Designing a minibinder against a nucleoside diphosphate kinase regulator

Let's begin with the surface our binder covers: a patch of strands, loops and a little helix, where hydrophobic side chains lie among polar and charged ones. It belongs to our target, a nucleoside diphosphate kinase regulator from the Parcubacteria group.

Here is the target sequence: MNTIYITKNDYEKLMSLINEKSSYDEHDKNLLAELGRATIVASQEIPNDVITMNSLVIFSDTQSGNQLEYWLVFPEDADITQKKISIFSPIGCALLGYKIGDLIEVDIPGGKKKLKVEKILHQPEAEGNYE

And here is the starting binder, 86 residues long: SNIRKEVKMKAPLPKGNTFSLVLDENGNIVIIVGELTKDGKRREIPEEAVKDLAPLVVAEVRHELKIKHPEVIEQVADALKEVLAN

This is the structural model for those sequences.
């Protein structure tokens, strides 16, 4: 089981958003479980190879090596036409807190897909944006 | 024609591929992987690209459609089953 790190700011905002939902689907429950096991750190202390909210991430299918590139965003900013996927989406809920080189599983219709975190092209905290 | 009724929702696949939702001549919603050319013809898409990443992209689009355009999701459900079928 990979260790995951989440900034305190991201943790608090996500818990607030989850607590406001009227019902939880399977992806919501998985995200909540991941948040419950995460190591919470200050934004200034998050490693620069960890996926945080508003990061731009490249990940790949482990069998083919084919890659996808998405911004991981809060729901109000989601727009798949701009490559912005919600933290509550099938892929988004599986990414937060993992680091470059980690293997993750995503539940989609037809089964599970195994992905590898290849690169983080942009992490707000690495550029000094802690809010 | 189904081209005039095409839903303008596209999502990128690797290697420049996308998908589109269109109404066919019978009024069914069909998922096209790839872009329609200007004459309405479908560009061939490698079978491995369809099997590999299309289900992930379709899952993301379905999630967004459920939130932003719930009125379309029931019409799209059968078409998505065809794309995601083994």
């Amino acid at each position: 089981m990979n260790t995951i790190y989440i900034t305190k700011n991201d943790y608090e905002k996500l818990m607030s958003l989850i607590n406001e939902k009227s019902s939880y689907d399977e992806h919501d429950k998985n995200l909540l479980a991941e948040l419950g096991r995460a190591t919470i750190v200050a934004s200034q202390e998050i490693p620069n190879d960890v996926i945080t909210m508003n990061s731009l991430v490249i990940f790949s299918d482990t069998q083919s090596g084919n890659q996808l590139e998405y911004w991981l965003v809060f729901p109000e900013d989601a727009d798949i036409t701009q490559k912005k996927i919600s933290i509550f989406s099938p892929i988004g809920c599986a990414l937060l807190g993992y680091k470059i080189g980690d293997l993750i599983e995503v539940d989609i219709p037809g089964g599970k897909k195994k992905l590898k975190v290849e690169k983080i092209l942009h992490q707000p905290e690495a550029e000094g944006n802690y809010e | 024609s189904n081209i005039r009724k095409e839903v303008k929702m596209k999502a990128p696949l690797p290697k420049g591929n996308t998908f589109s939702l269109v109404l066919d001549e019978n009024g069914n919603i069909v998922i096209i992987v790839g872009e329609l050319t200007k004459d309405g013809k479908r560009r061939e898409i490698p079978e491995e690209a369809v099997k590999d990443l299309a289900p992930l992209v379709v899952a993301e689009v379905r999630h967004e459609l459920k939130i932003k355009h719930p009125e379309v999701i029931e019409q799209v459900a059968d078409a998505l089953k065809e794309v995601l079928a083994n």

Every structure and binding outcome I describe is a computational estimate, and none has been measured. The binder meets the target mainly through its first helix. Each variant is built on the best design so far, which I call the baseline, and is compared with it. All changes are to the binder.

We start with E60Q and H63L in the first helix, and L84W in the second. E60 rests against the target's I85 and I91, hydrogen bonding to S89 and the I91 backbone. H63 lies over target F88, S89 and P90, and L84 touches target P109. The predicted outcome is a loss. The variant cannot be placed reliably on the target, perhaps because the fit around target S89 is disturbed.

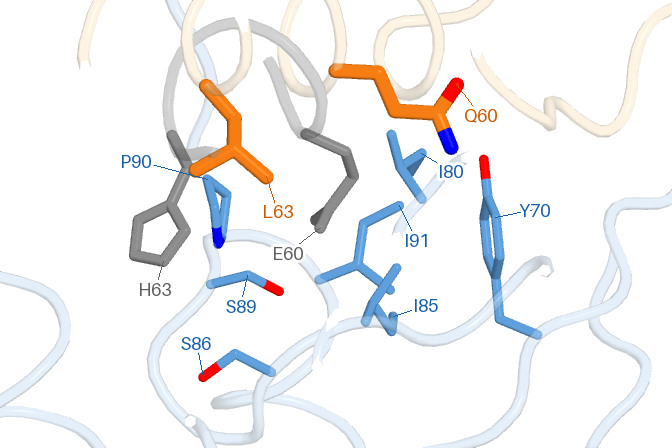
H63L and E60Q are overlaid on the baseline pose near target I85, S89, P90 and I91, with old side chains gray, new ones orange and target residues blue. These views use one predicted model apiece and draw its polar contacts as dashes; the discussion ignores those that don't recur across predictions.

Next come P55V, L56M and E60Q, all in the first helix. P55 grazes target I108, L56 nestles among target L68, I91, I108 and K113, and E60 bonds to target S89. With these changes, the modelled interaction is undermined. No clear binding position emerges. Methionine and glutamine look conservative, but the site may be sensitive to both shape and charge.

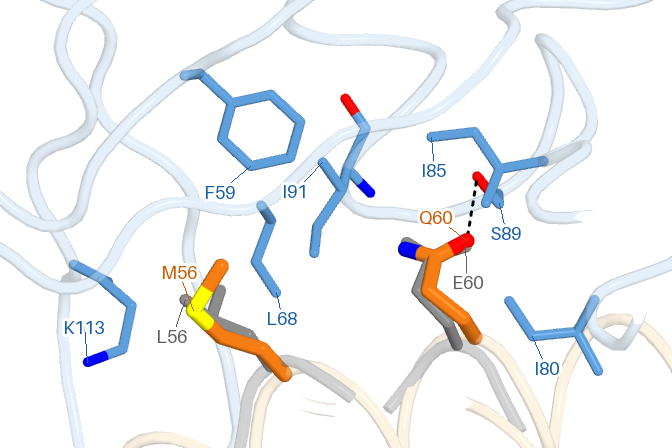
E60Q and L56M appear with target L68, I85, S89, I91 and K113.

Now take P55I and H63R, replacing the proline beside target I108 and the histidine over target F88, S89 and P90. Introducing them is expected to lower binding. The placement is again uncertain; a long, charged arginine may be a poor substitute for a compact ring.

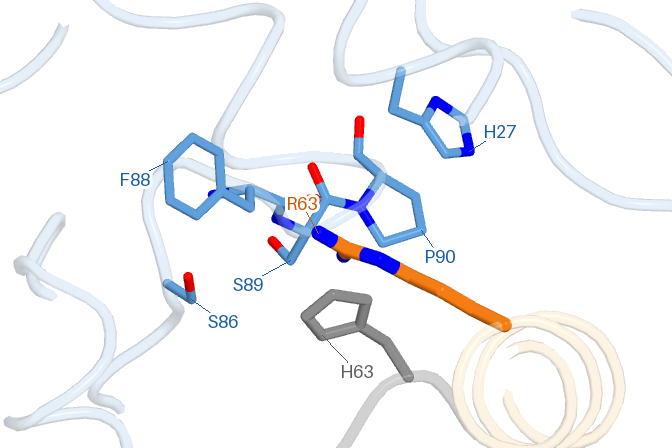
H63R is overlaid on the baseline pose beside target F88, S89 and P90.

G34A and R43K sit in the binder's third and fourth strands, and V50K in a loop. None of the old residues keeps steady contact with the target. The computed result is a gain, and all three enter the baseline. K50 now reaches target N66, while binder V33, E47 and L53 pick up target T81, K83 and Q67, respectively. Binder D52 loses its packing with target D61 and its salt bridge to K113. The wider footprint may explain the gain, though no single change can take the credit.

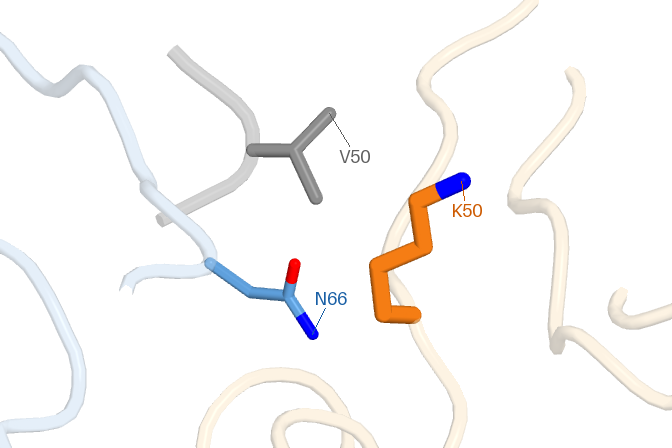
V50K is shown beside target N66, with the old binder laid onto the new pose.

Consider K15G, in a loop, with P46K, in the fourth strand. Neither old residue holds on to the target. These changes reinforce the predicted interaction, so we keep both. The new residues make no steady contact either, and the interface offers no explanation.

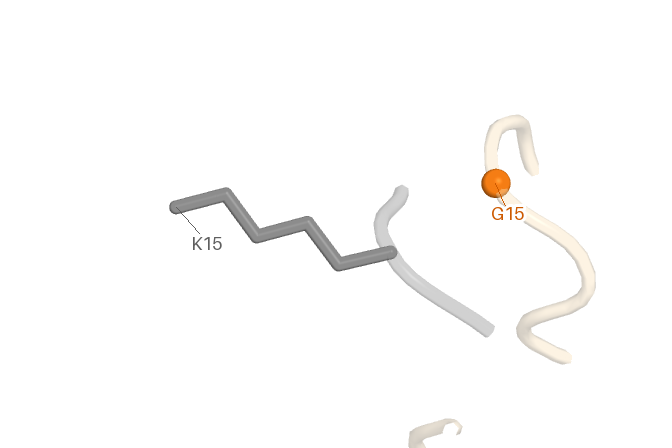
K15G is shown with no target residue close enough to draw.

The next variant combines K50H, E60I and H63M. K50 touches target N66, while E60 and H63 both meet the target around S89. Against the baseline, the prediction is a large loss, with no dependable pose. An isoleucine side chain cannot make glutamate's hydrogen bonds, which is one plausible cause.

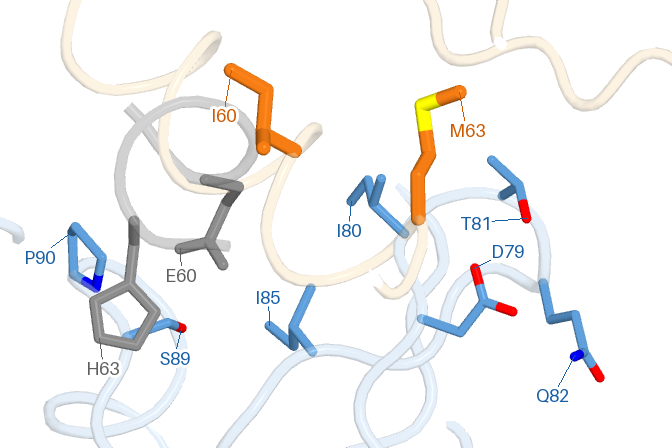
E60I and H63M are overlaid on the baseline pose near target I80, I85, S89 and P90.

What about L53I, P55L and E60T, along the first helix? L53 lies against target N66, Q67 and L68, P55 skims target I108, and E60 bonds to target S89 and I91. The modelled interaction is badly undermined, and the binder's position becomes unclear. Threonine can hydrogen bond, but it may be too short to reach glutamate's partners.

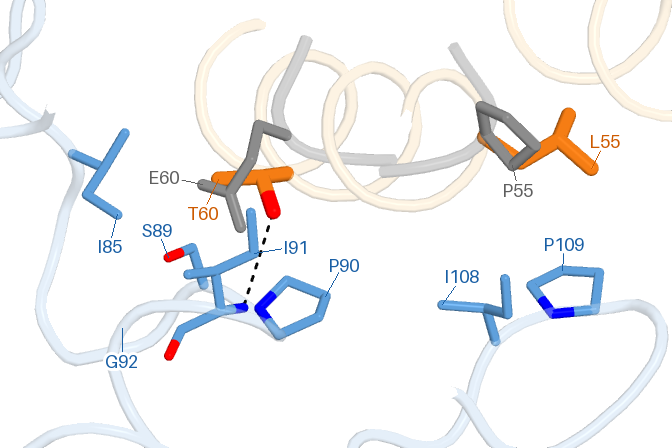
E60T and P55L appear with target I85, S89, I91 and I108.

K46P and K50V restore two starting residues. K46 has no steady partner, and K50 leans on target N66. Introducing this pair lowers predicted binding. Neither restored residue holds a contact. Binder V33 and I45 let go of target T81, binder D52 shifts its packing from target N66 to S64, and binder M9 and P12 meet target I80 and K83. I infer that at least one of the lysines is useful.

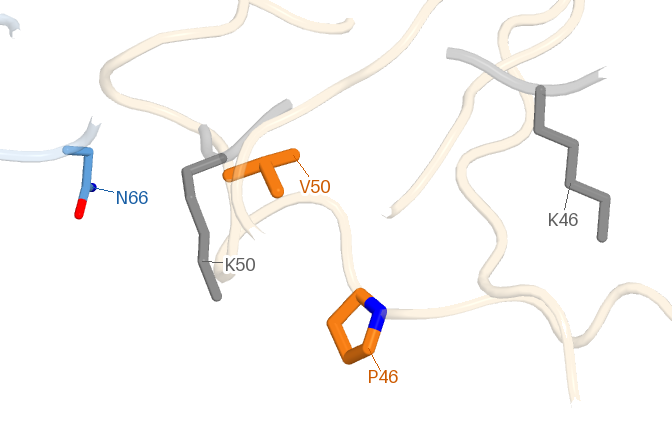
K50V and K46P are shown with target N66.

Now we pair I45V, in the fourth strand, with E64P, in the first helix. I45 touches target T81. E64 contacts target D79 and I80 and bonds to the I80 backbone, with its negative charge close to that of D79. The computed outcome is a loss. V45 still touches target T81, but P64 has no steady partner, and nearby binder V61 and K68 lose their holds on target I80 and A78. Proline probably distorts this end of the helix.

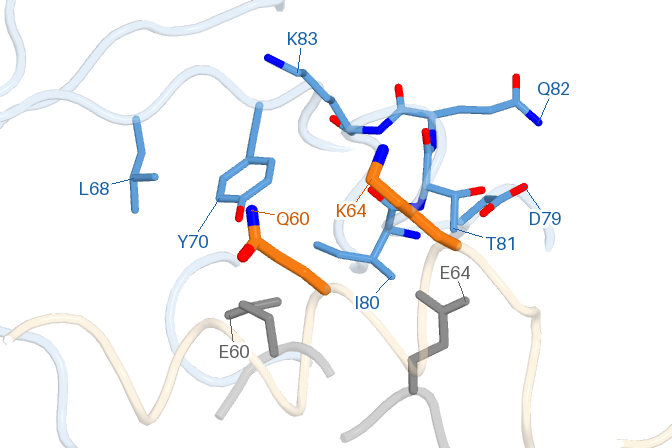
E60Q and E64K are overlaid on the baseline pose near target Y70, D79, I80 and K83.



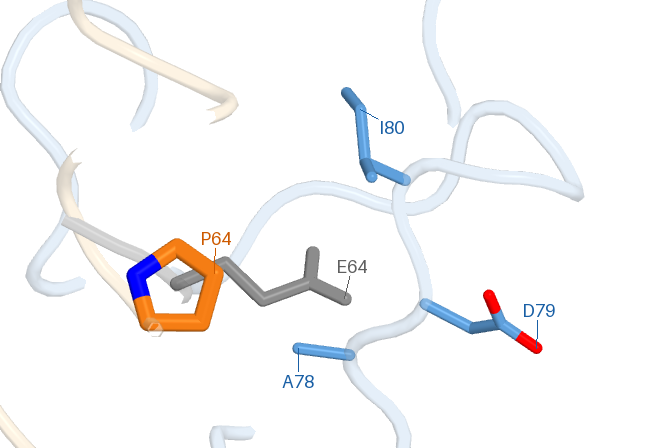
E64P appears beside target A78, D79 and I80.

Just before that pair in the order of testing, and on the same baseline, comes E60Q with E64K and K68S. E60 bonds to target S89 and I91, E64 to the backbone of target I80, and K68, in a loop, to the backbone of target A78. Due to these changes, the predicted interaction is severely undermined. There is no trustworthy pose, possibly because several hydrogen bonds are disturbed together.

We move on to I45V, D52L and E60Q. I45 meets target T81, and E60 target S89 and I91. D52, in the first helix, sits near the target's acidic D61 and hydrogen bonds to its S64, N66 and K113 backbone. These changes greatly weaken the predicted interaction, leaving the placement unresolved. Leucine removes a possible charge repulsion, but the polar bonds given up may matter more.

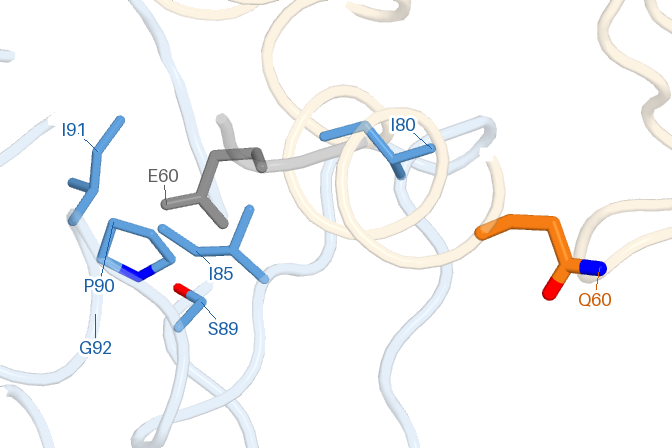
E60Q is overlaid on the baseline pose near target I85, S89, I91 and G92.

D52N, E60R and E64V replace the acidic residues facing target N66, S89 and I80, respectively. Introducing them is expected to lower binding sharply, and no convincing pose remains. Arginine at 60 is a likely contributor, since it cannot accept a hydrogen bond from the target's backbone as glutamate can.

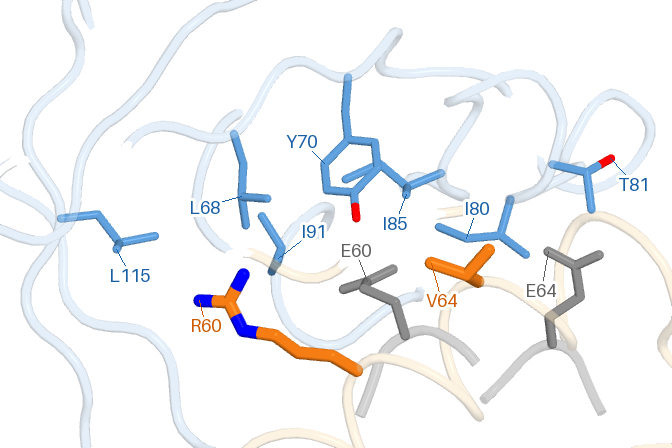
E60R and E64V are overlaid on the baseline pose near target Y70, I80, I85 and I91.

Next are L56S and E64R. In this baseline, L56 is surrounded by target L68, I91, V106, I108 and K113, and E64 lies against target D79 and I80. The modelled outcome is a large loss, without a reliable placement. Small, polar serine would probably leave the hydrophobic hollow unfilled.

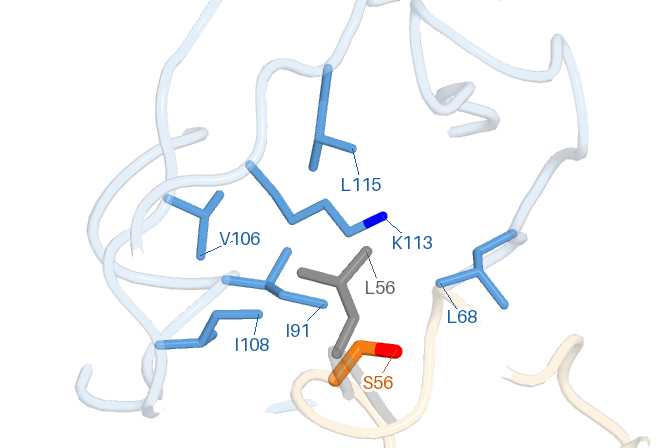
L56S is overlaid on the baseline pose among target L68, I91, V106 and I108.

Now consider E64A, with H69N in a loop and A77K in the second helix. Only E64 has steady partners, target D79 and I80. The predicted interaction is strongly reinforced, and all three changes join the baseline. A64 still touches target I80, binder E47 now does too, and binder H63 gains a hydrogen bond to the backbone of target F88. Binder V33, V61 and K68 lose contacts. Alanine may relieve the repulsion from target D79 while supporting the helix, as proline would not. Lysine, arginine and valine also remove the acid, but each comes alongside a change at 56 or 60. The share due to N69 and K77 is unknown.

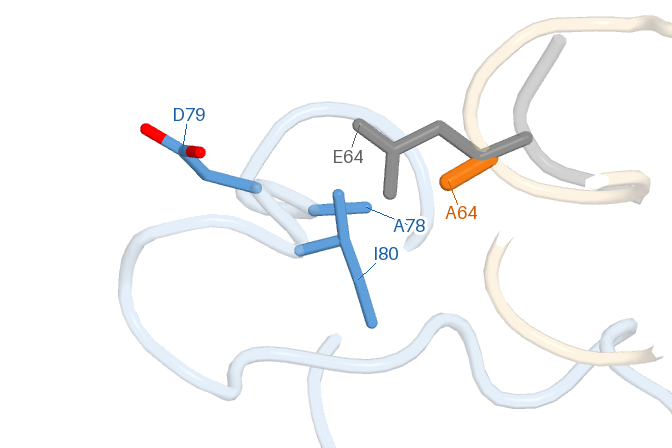
E64A appears beside target A78, D79 and I80.

R4Y and E6V alter a loop and the first strand, where neither old residue steadily touches the target. Introducing them lowers computed binding by a wide margin. The new residues find no partners, and binder H63 loses its bond to target F88. Any effect is presumably indirect, perhaps through the binder's fold.

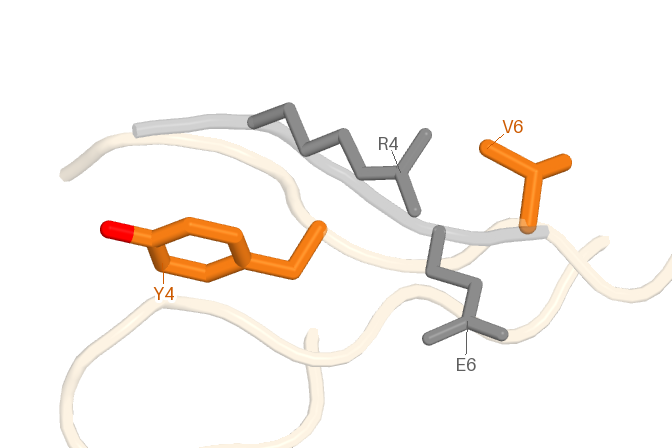
R4Y and E6V are shown with the old binder laid onto the new pose and no target residue in range.

E6V is also tried with two loop changes, E25R and N86D, all at positions without steady target contact. The predicted result is a large loss. The replacements make no lasting contact either, so the interface doesn't explain it. E6V is common to this variant and the previous one, which makes it a suspect, but it is never tested alone.

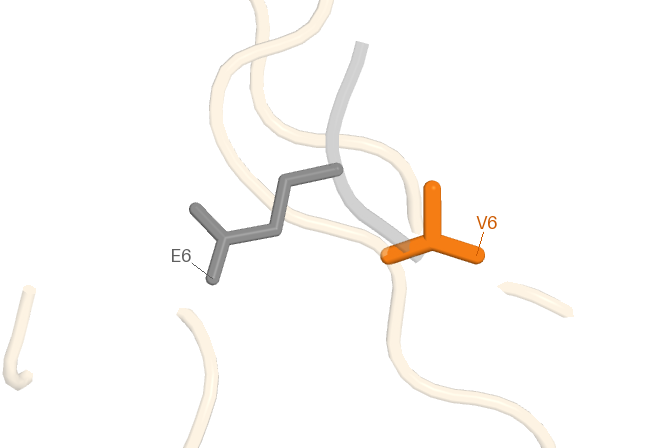
E6V is shown with no target residue near enough to draw.

Then we have E47R, L53M and L56N. E47, in the fourth strand, touches target I80 and forms a salt bridge with target K83. L53 rests on target N66 and L68, and L56 fills the hydrophobic hollow. With these changes, the modelled interaction is heavily undermined, and the pose is uncertain. Arginine would face a like charge and asparagine would bury a polar group; either could be costly.

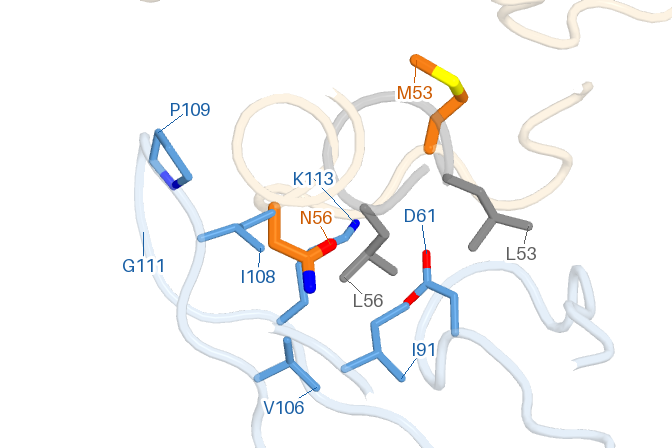
L56N and L53M are overlaid on the baseline pose near target I91, V106, I108 and K113.

N28D, D39G and A79M fall in the third strand, a loop and the second helix, and none of the old residues has a steady target partner. Introducing them is predicted to lower binding. The new residues have no partners either, so the contacts leave the cause open.

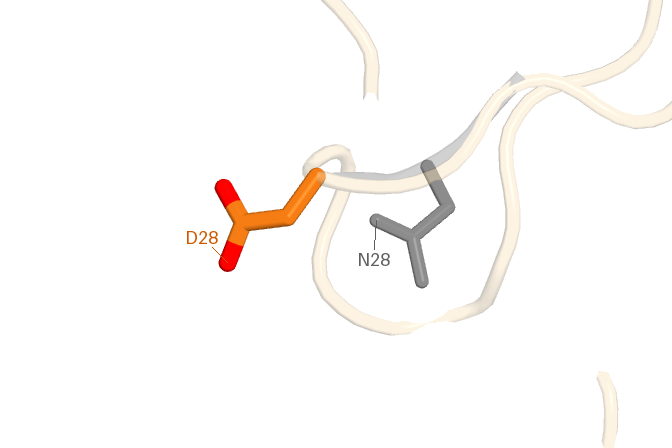
N28D is shown with no target residue in range.

Take K8S, N17D and A85K, in the first strand, second strand and second helix, again without steady contacts beforehand. The computed outcome is a large loss. The replacements do not engage the target, but the bond from binder H63 to target F88 disappears, which may reflect a small shift in how the helix sits.

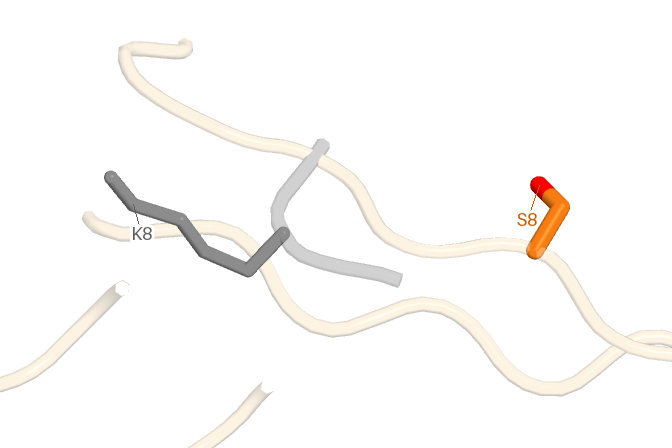
K8S is shown with the old binder laid onto the new pose and no target residue nearby.

The best design overall therefore carries K15G, G34A, R43K, P46K, V50K, E64A, H69N and A77K. It is predicted to bind far better than the start, with a confidently modelled interface.

Here is its sequence: SNIRKEVKMKAPLPGGNTFSLVLDENGNIVIIVAELTKDGKRKEIKEEAKKDLAPLVVAEVRHALKIKNPEVIEQVKDALKEVLAN

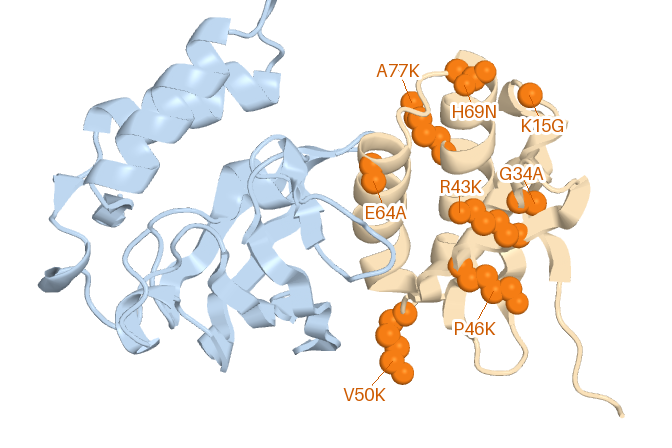
The whole final complex shows the target in pale blue, the binder in pale orange and the side chains that differ from the start as orange spheres.

So what does this target want? The changes come in groups, so the role of each position is an inference. The predictions favor a helix with leucine at 56 in the hollow around target L68, I91 and I108, flanked by hydrophobic L53, V57 and A59 on the binder. They favor glutamate at 60, bonding to target S89 and the I91 backbone, and histidine at 63 against target F88 to P90. Around that core, they favor aspartate at 52 for target S64 and N66, lysine at 50 for target N66, glutamate at 47 opposite target K83, and a small, neutral alanine at 64 beside target I80.

They argue against replacing binder E60, even with glutamine, or H63, and against a polar residue at 56 or proline at 64. Every variant that replaces binder P55 also fares worse. And they advise care away from the interface, where changes can move predicted binding in either direction.